User: The target is a DUF7352 domain-containing protein from Bacteroidales: MKRIFKYELIVADHSKLCLPIGSRILSVQVQRGTVCLWAIVDEYQKELCFVDIYMYGTGQHVSDADLAGKRFAGTVQLGDLVCHVFLEYDENVQYLIV
The starting design is an 82-residue minibinder: SVSREDRESVLRQAERILRENAREGADPAINQILNVVLDFYPSAVALRVAQAIAEAFRDADDDPEKKVRNSLEAIRRILEAQ

Computed backbone of the complex, before any changes:
């Protein structure tokens, strides 16, 4: 049975999120002052994997090497802070583009 | 390598996180504990820790204290084997 779960993210240049394999990432947004990621997960899947999360500020210099292999997930605002969230993951995770 | 002092610090923080989340499910505990484990251990170790917590929560029924105890026991075994 698949469900949509919410994951609270820390604000950091780089962090990791643990999800079941086969999860599908929906979106990244702010909810009640917290950066959150929603994903469709199989709650009965026992095998887990990582998603790497990278956050860049507006005006921050980024190189092609920084962005290679990463997928843009969204731009979010926390007060005066604007973060551009990128994800890096292998074939065990999918991104649901809508 | 990770010192005994650092391992015990990780286990104390893991216990606190487990107790705060035992009634809410495994996912919040797993993802908070990963942040602590990754400061000291490789990602492969952190992943084994995450899987062990998920198993311990499944096997403990609706008993929060059993979830905490079994998870900590599994985490300790994994970290001590490193």
How does it sit?

Reply: All structures and binding verdicts here come from computed predictions, not measurements. The binder's second helix lies across target K16, L17 and C18, reaching F5, Y7, I10 and F50, while its N31 hydrogen-bonds to the target's C18 backbone. The third helix meets target K16, L48 and F50 on the strands and K46 in a loop.

User: Binder L34 packs against target C18 and F50, and binder L47 against target L48 and F50. What do L34N and L47R do?

Reply: They are expected to reduce affinity, and no reliable binding pose emerges. Polar groups probably suit this hydrophobic patch poorly, though either substitution could be responsible.

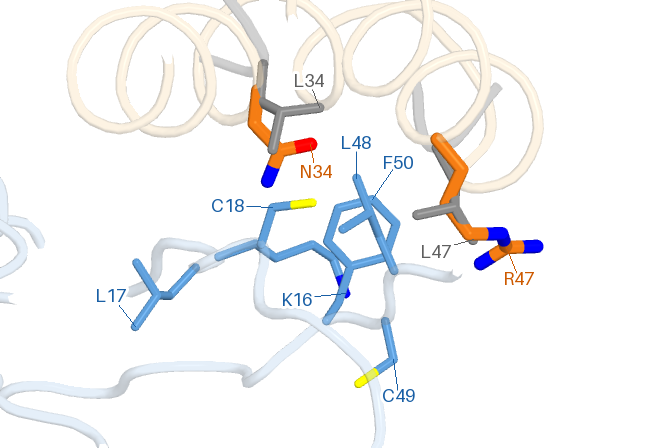
L34N and L47R near target C18, L48 and F50, with old side chains gray, new ones orange and target residues blue. Each close-up shows one of several predicted models, with close polar atoms joined by dashes; some don't hold up in repeat predictions, and the text doesn't count them.

User: What about L34V alone, at that same contact with target C18 and F50?

Reply: It is far superior by the score and becomes the current lead. V34 keeps only target F50, but binder N35 gains a hydrogen bond to the target's K16 backbone, binder A46 reaches target F50, and binder L47 adds target C49. Despite lost contacts at binder D27 and N31, the shorter side chain may let the helices settle closer.

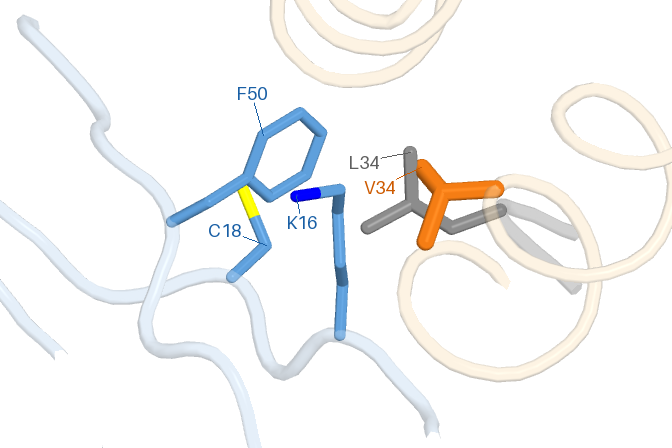
L34V beside target K16, C18 and F50.

User: Binder A46 now touches target F50, and binder L47 spans target L48, C49 and F50. How do A46G and L47P fare?

Reply: Predicted affinity falls sharply, with no dependable pose. Glycine and proline both tend to destabilize helices, so the third helix may lose its shape.

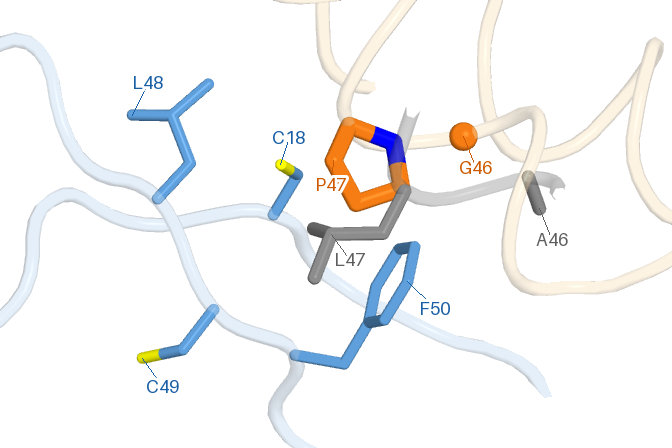
L47P and A46G near target L48, C49 and F50.

User: Consider N31D, N35D, A50Y and R58Q. Binder N31 and N35 bond to the target backbone at C18 and K16, binder A50 grazes target C18 and L48, and binder R58 lies against target K46.

Reply: This mutant is much inferior by the score, and its placement is uncertain. Aspartate lacks asparagine's hydrogen-bond donor and tyrosine may crowd the interface, but the effects cannot be separated.

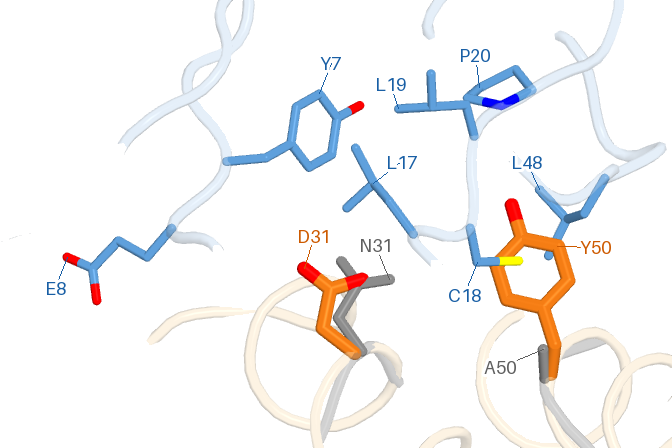
N31D and A50Y, overlaid on the earlier pose, near target L17, C18 and L48.

User: And N35Q, where the asparagine touches target I10 and bonds to the target's K16 backbone?

Reply: Expected affinity is essentially unchanged, so the current lead stays. Q35 keeps both interactions, presumably because it retains the amide, while binder N31 slips off target L17.

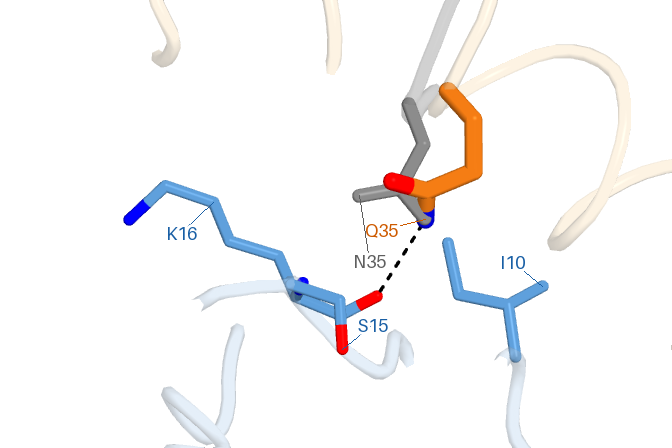
N35Q beside target I10, S15 and K16.

User: What does A46F do to the alanine's contact with target F50?

Reply: It is expected to reduce affinity severely, and no credible pose remains. There is probably too little room for a ring here.

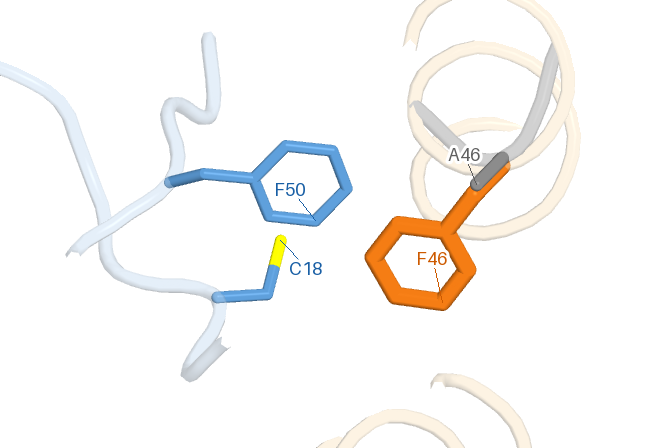
A46F, overlaid on the earlier pose, near target C18 and F50.

User: Take N35Q, L38M, L47I and R58K. Binder N35 and L38 meet target K16, binder L47 covers target L48 through F50, and binder R58 touches target K46.

Reply: Although chemically conservative, the set is far inferior by the score and yields no trustworthy pose. N35Q alone is neutral in this lead, which points to the others or the combination. Isoleucine's branching could fit poorly.

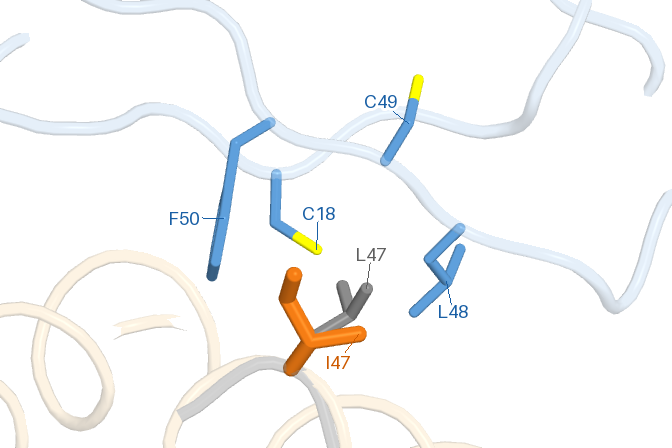
L47I, overlaid on the earlier pose, near target L48, C49 and F50.

User: How about A46L with L47A, two positions that both contact target F50?

Reply: A large loss of affinity is predicted, without a settled pose. Moving the bulk one position along plausibly crowds one spot and leaves a gap at the other.

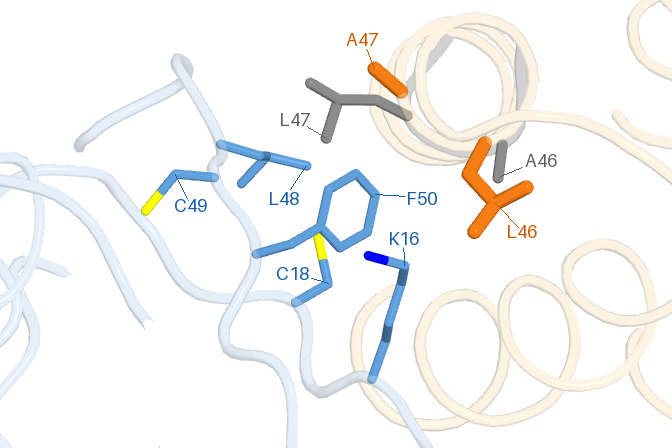
L47A and A46L near target L48, C49 and F50.

User: Binder L38 rests on target K16, and binder A54 just brushes target L48. What follows from L38A and A54K?

Reply: The pair is expected to enhance affinity and becomes the current lead. A38 still touches target K16, and K54 packs against target L48. Binder S43 gains a hydrogen bond to target K16, binder N35 adds packing on target S15 and K16, and binder R58 comes off target K46. Alanine may free space while lysine's long chain covers the leucine, but neither earns the credit alone.

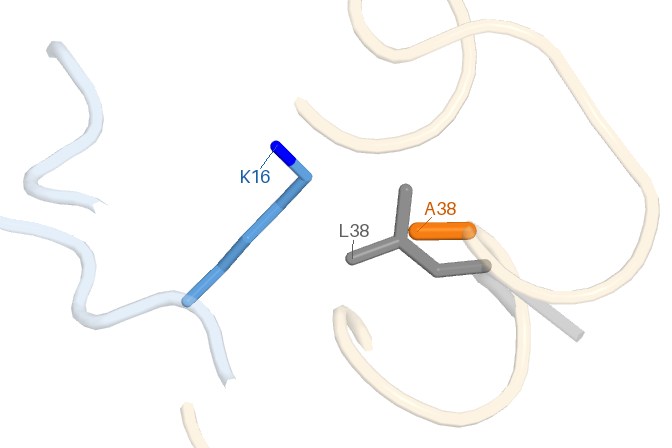
L38A beside target K16.

User: What of N31E, V34D, S43Y and Q51W? The old residues contact target C18, F50, K16 and L48, respectively.

Reply: By the score this is far inferior, with no convincing pose. A charge against target F50 and two bulky rings are all plausible causes.

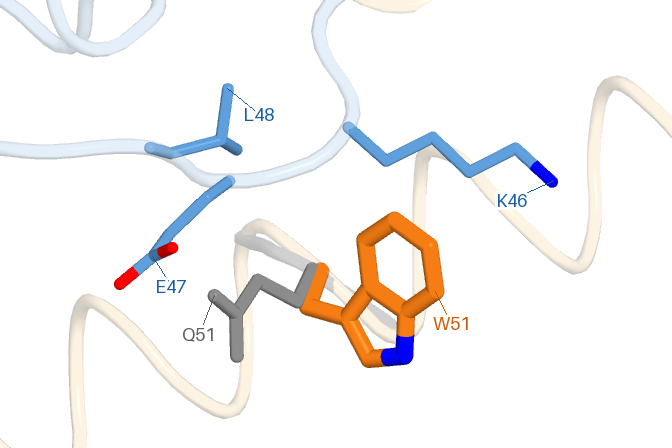
Q51W, overlaid on the earlier pose, near target K46, E47 and L48.

User: Binder S43 bonds to target K16 and touches F50, while binder Q51 leans on target L48. What happens with S43K and Q51N?

Reply: Expected affinity drops steeply. Yet K43 forms a salt bridge with target D52, N51 bonds to the target's L48 backbone, and binder V34 reaches target C18. Replacing the hydrogen bond to target K16 with a neighbouring positive charge may outweigh these gains, though the contacts give no clear explanation.

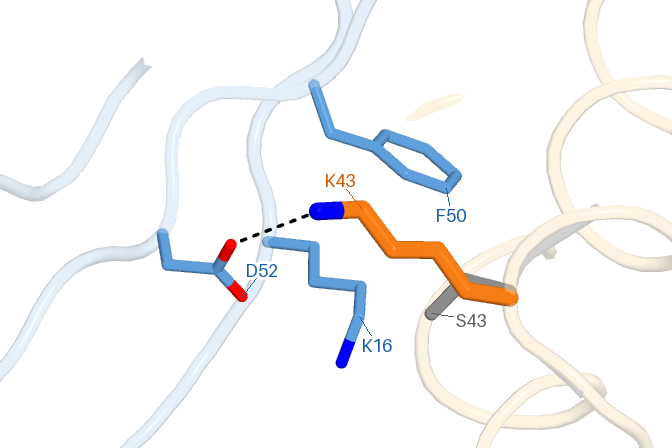
S43K beside target K16, F50 and D52.

User: And V34A, S43N, A46E and L47I, where all four old residues touch target F50?

Reply: They are expected to reduce affinity greatly, leaving the pose unresolved. Less hydrophobic cover and a new charge probably disrupt the packing around that ring.

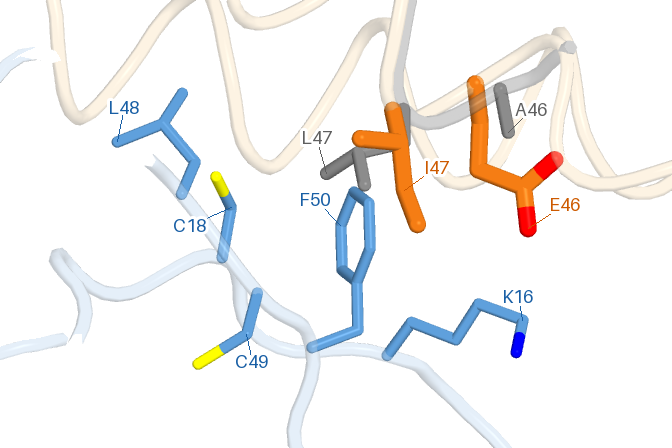
L47I and A46E near target L48, C49 and F50.

User: Binder N35 now packs against target I10, S15 and K16, besides its backbone bond. What does N35Q do in this lead?

Reply: Here it is much inferior by the score. Q35 keeps the hydrogen bond but loses packing on target K16, and binder K54 leaves target L48. The interface formed after L38A and A54K may have less room for a longer amide, so a substitution's effect can depend on its surroundings.

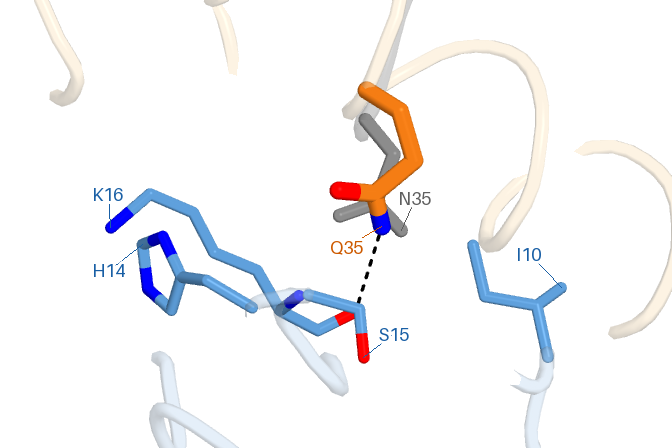
N35Q beside target I10, S15 and K16.

User: What about S43L, replacing the serine that contacts target K16 and F50?

Reply: Predicted affinity is much weaker, and no firm pose is found. Leucine cannot make serine's hydrogen bond and may be too large.

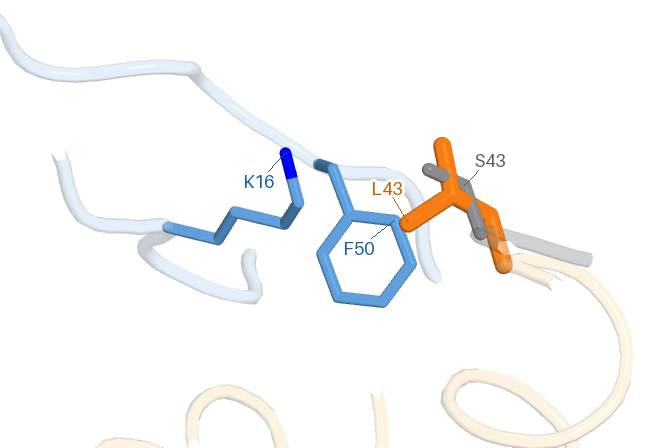
S43L near target K16 and F50.

User: Suppose we make V34T, N35H, A38S and L47D. Binder V34 and L47 touch target F50, and binder N35 and A38 touch target K16.

Reply: That mutant is far inferior by the score and lacks a reliable pose. Making the hydrophobic contacts polar is a likely cause, although the histidine could also interfere.

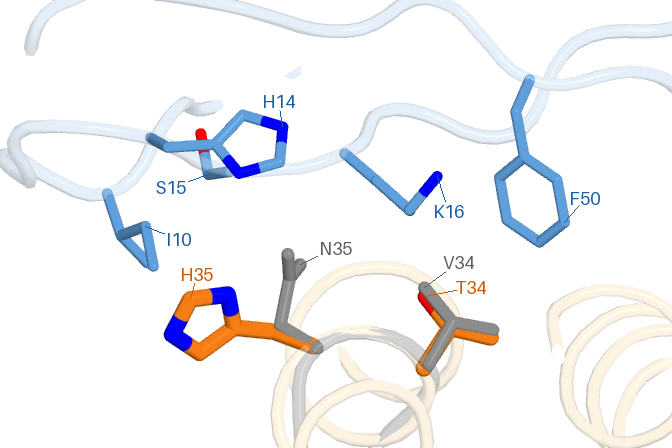
N35H and V34T near target I10, S15, K16 and F50.

User: How does N35L compare, given the asparagine's bond to the target's K16 backbone?

Reply: A major reduction in affinity is expected, with the binder's position uncertain. Leucine is similar in size but has no amide, suggesting that the hydrogen bond matters.

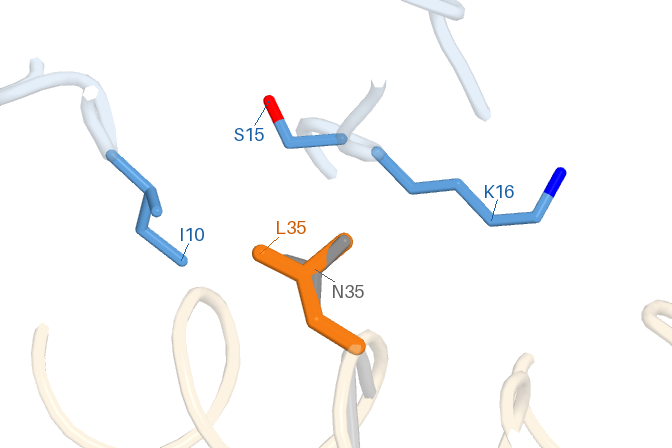
N35L, overlaid on the earlier pose, near target I10, S15 and K16.

User: Binder N31 bonds to the target's C18 backbone, binder V34 touches target F50, and binder Q51 and K54 meet target L48. What about N31Y, V34T, Q51M and K54L?

Reply: The score rates them far inferior, and no clear pose forms. Losing the amide at binder position 31 may contribute, but no substitution is isolated.

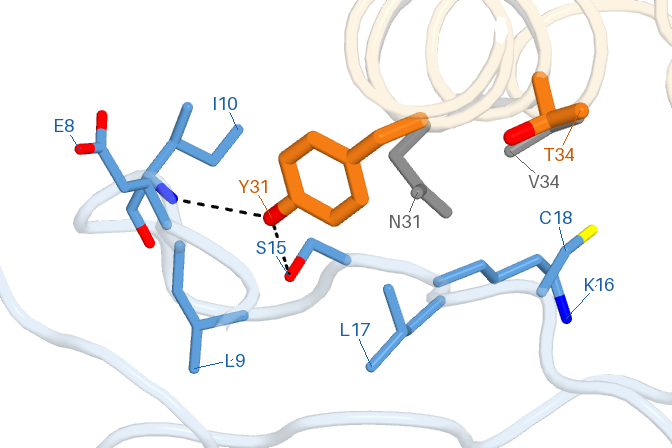
N31Y and V34T near target K16, L17 and C18.

User: And N31T, Q32D, N35A and Q51R? The asparagines bond to the target backbone, binder Q32 skims target I10, and binder Q51 touches target L48.

Reply: These are expected to reduce affinity heavily, with no dependable pose. Removing both amides probably loosens the second helix from the target strand.

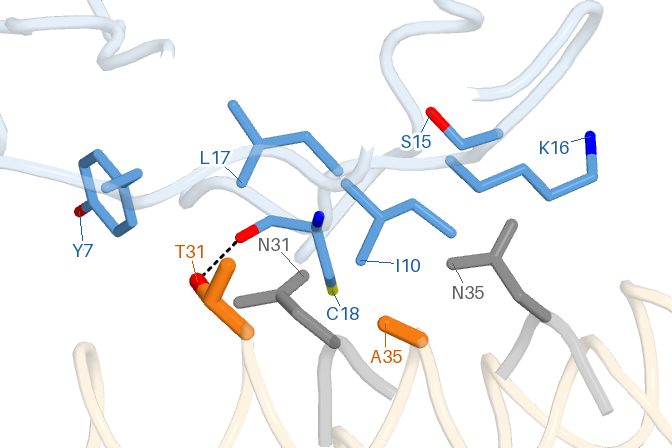
N31T and N35A near target I10, K16, L17 and C18.

User: What do E5A, D27M, R48A and R58D do? Binder E5 and R48 have no lasting target contact, binder D27 grazes target Y7, and binder R58 sits near the like-charged target K46.

Reply: The mutant is superior by the score and becomes the current lead. M27 packs against target C18 and L48, D58 only brushes target K46, and both alanines stay off the interface. Binder N31 regains packing on target C18, and binder Q51 trades packing for hydrogen bonds to the target backbone at K46 and L48. Binder N35 loses target S15, and binder S43 loses target F50. Added hydrophobic cover and relief of charge repulsion could both help, but their shares are unknown.

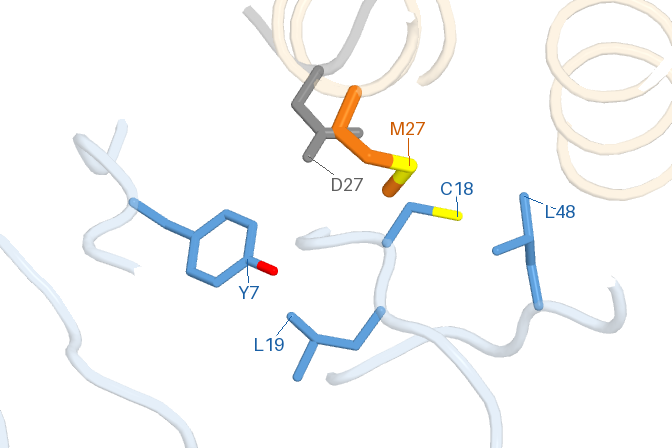
D27M beside target Y7, C18, L19 and L48.

User: Which design is best overall?

Reply: That mutant, which carries E5A, D27M, L34V, L38A, R48A, A54K and R58D. It is far superior to the start by the score, with a confidently predicted interface.
Its sequence is: SVSRADRESVLRQAERILRENAREGAMPAINQIVNVVADFYPSAVALAVAQAIKEAFDDADDDPEKKVRNSLEAIRRILEAQ

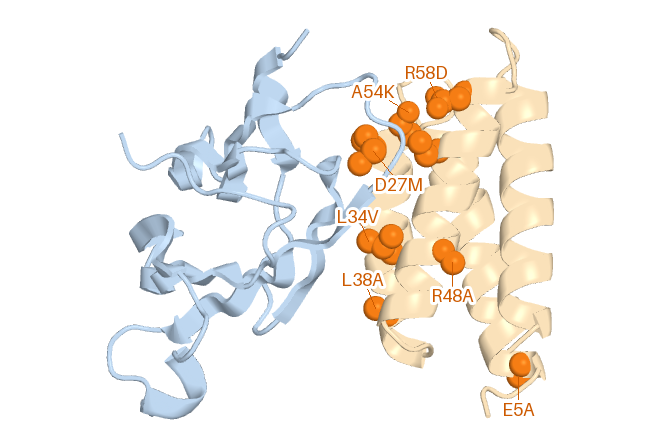
The final complex, with the target pale blue, the binder pale orange and side chains that differ from the start as orange spheres.

User: What does this target want from a binder?

Reply: The predictions favor closely fitted hydrophobic cover of target C18, L48, C49 and F50, supplied by binder M27, I30, V34, A46 and L47. Size matters: valine outperforms leucine at binder position 34, and alanine outperforms phenylalanine at 46.

They also favor neutral polar contacts around that patch. Binder N31 and N35 bond to the target backbone at C18 and K16, binder Q51 does so at target K46 and L48, and the small binder S43 bonds to target K16. Binder A38, K54 and D58, like M27, are supported only as parts of combinations.

The predictions argue against bulk at binder positions 43 and 46 and against replacing N35 in the final setting. Less directly, they warn against losing N31 or L47, placing charges against target F50, and putting glycine or proline in the third helix.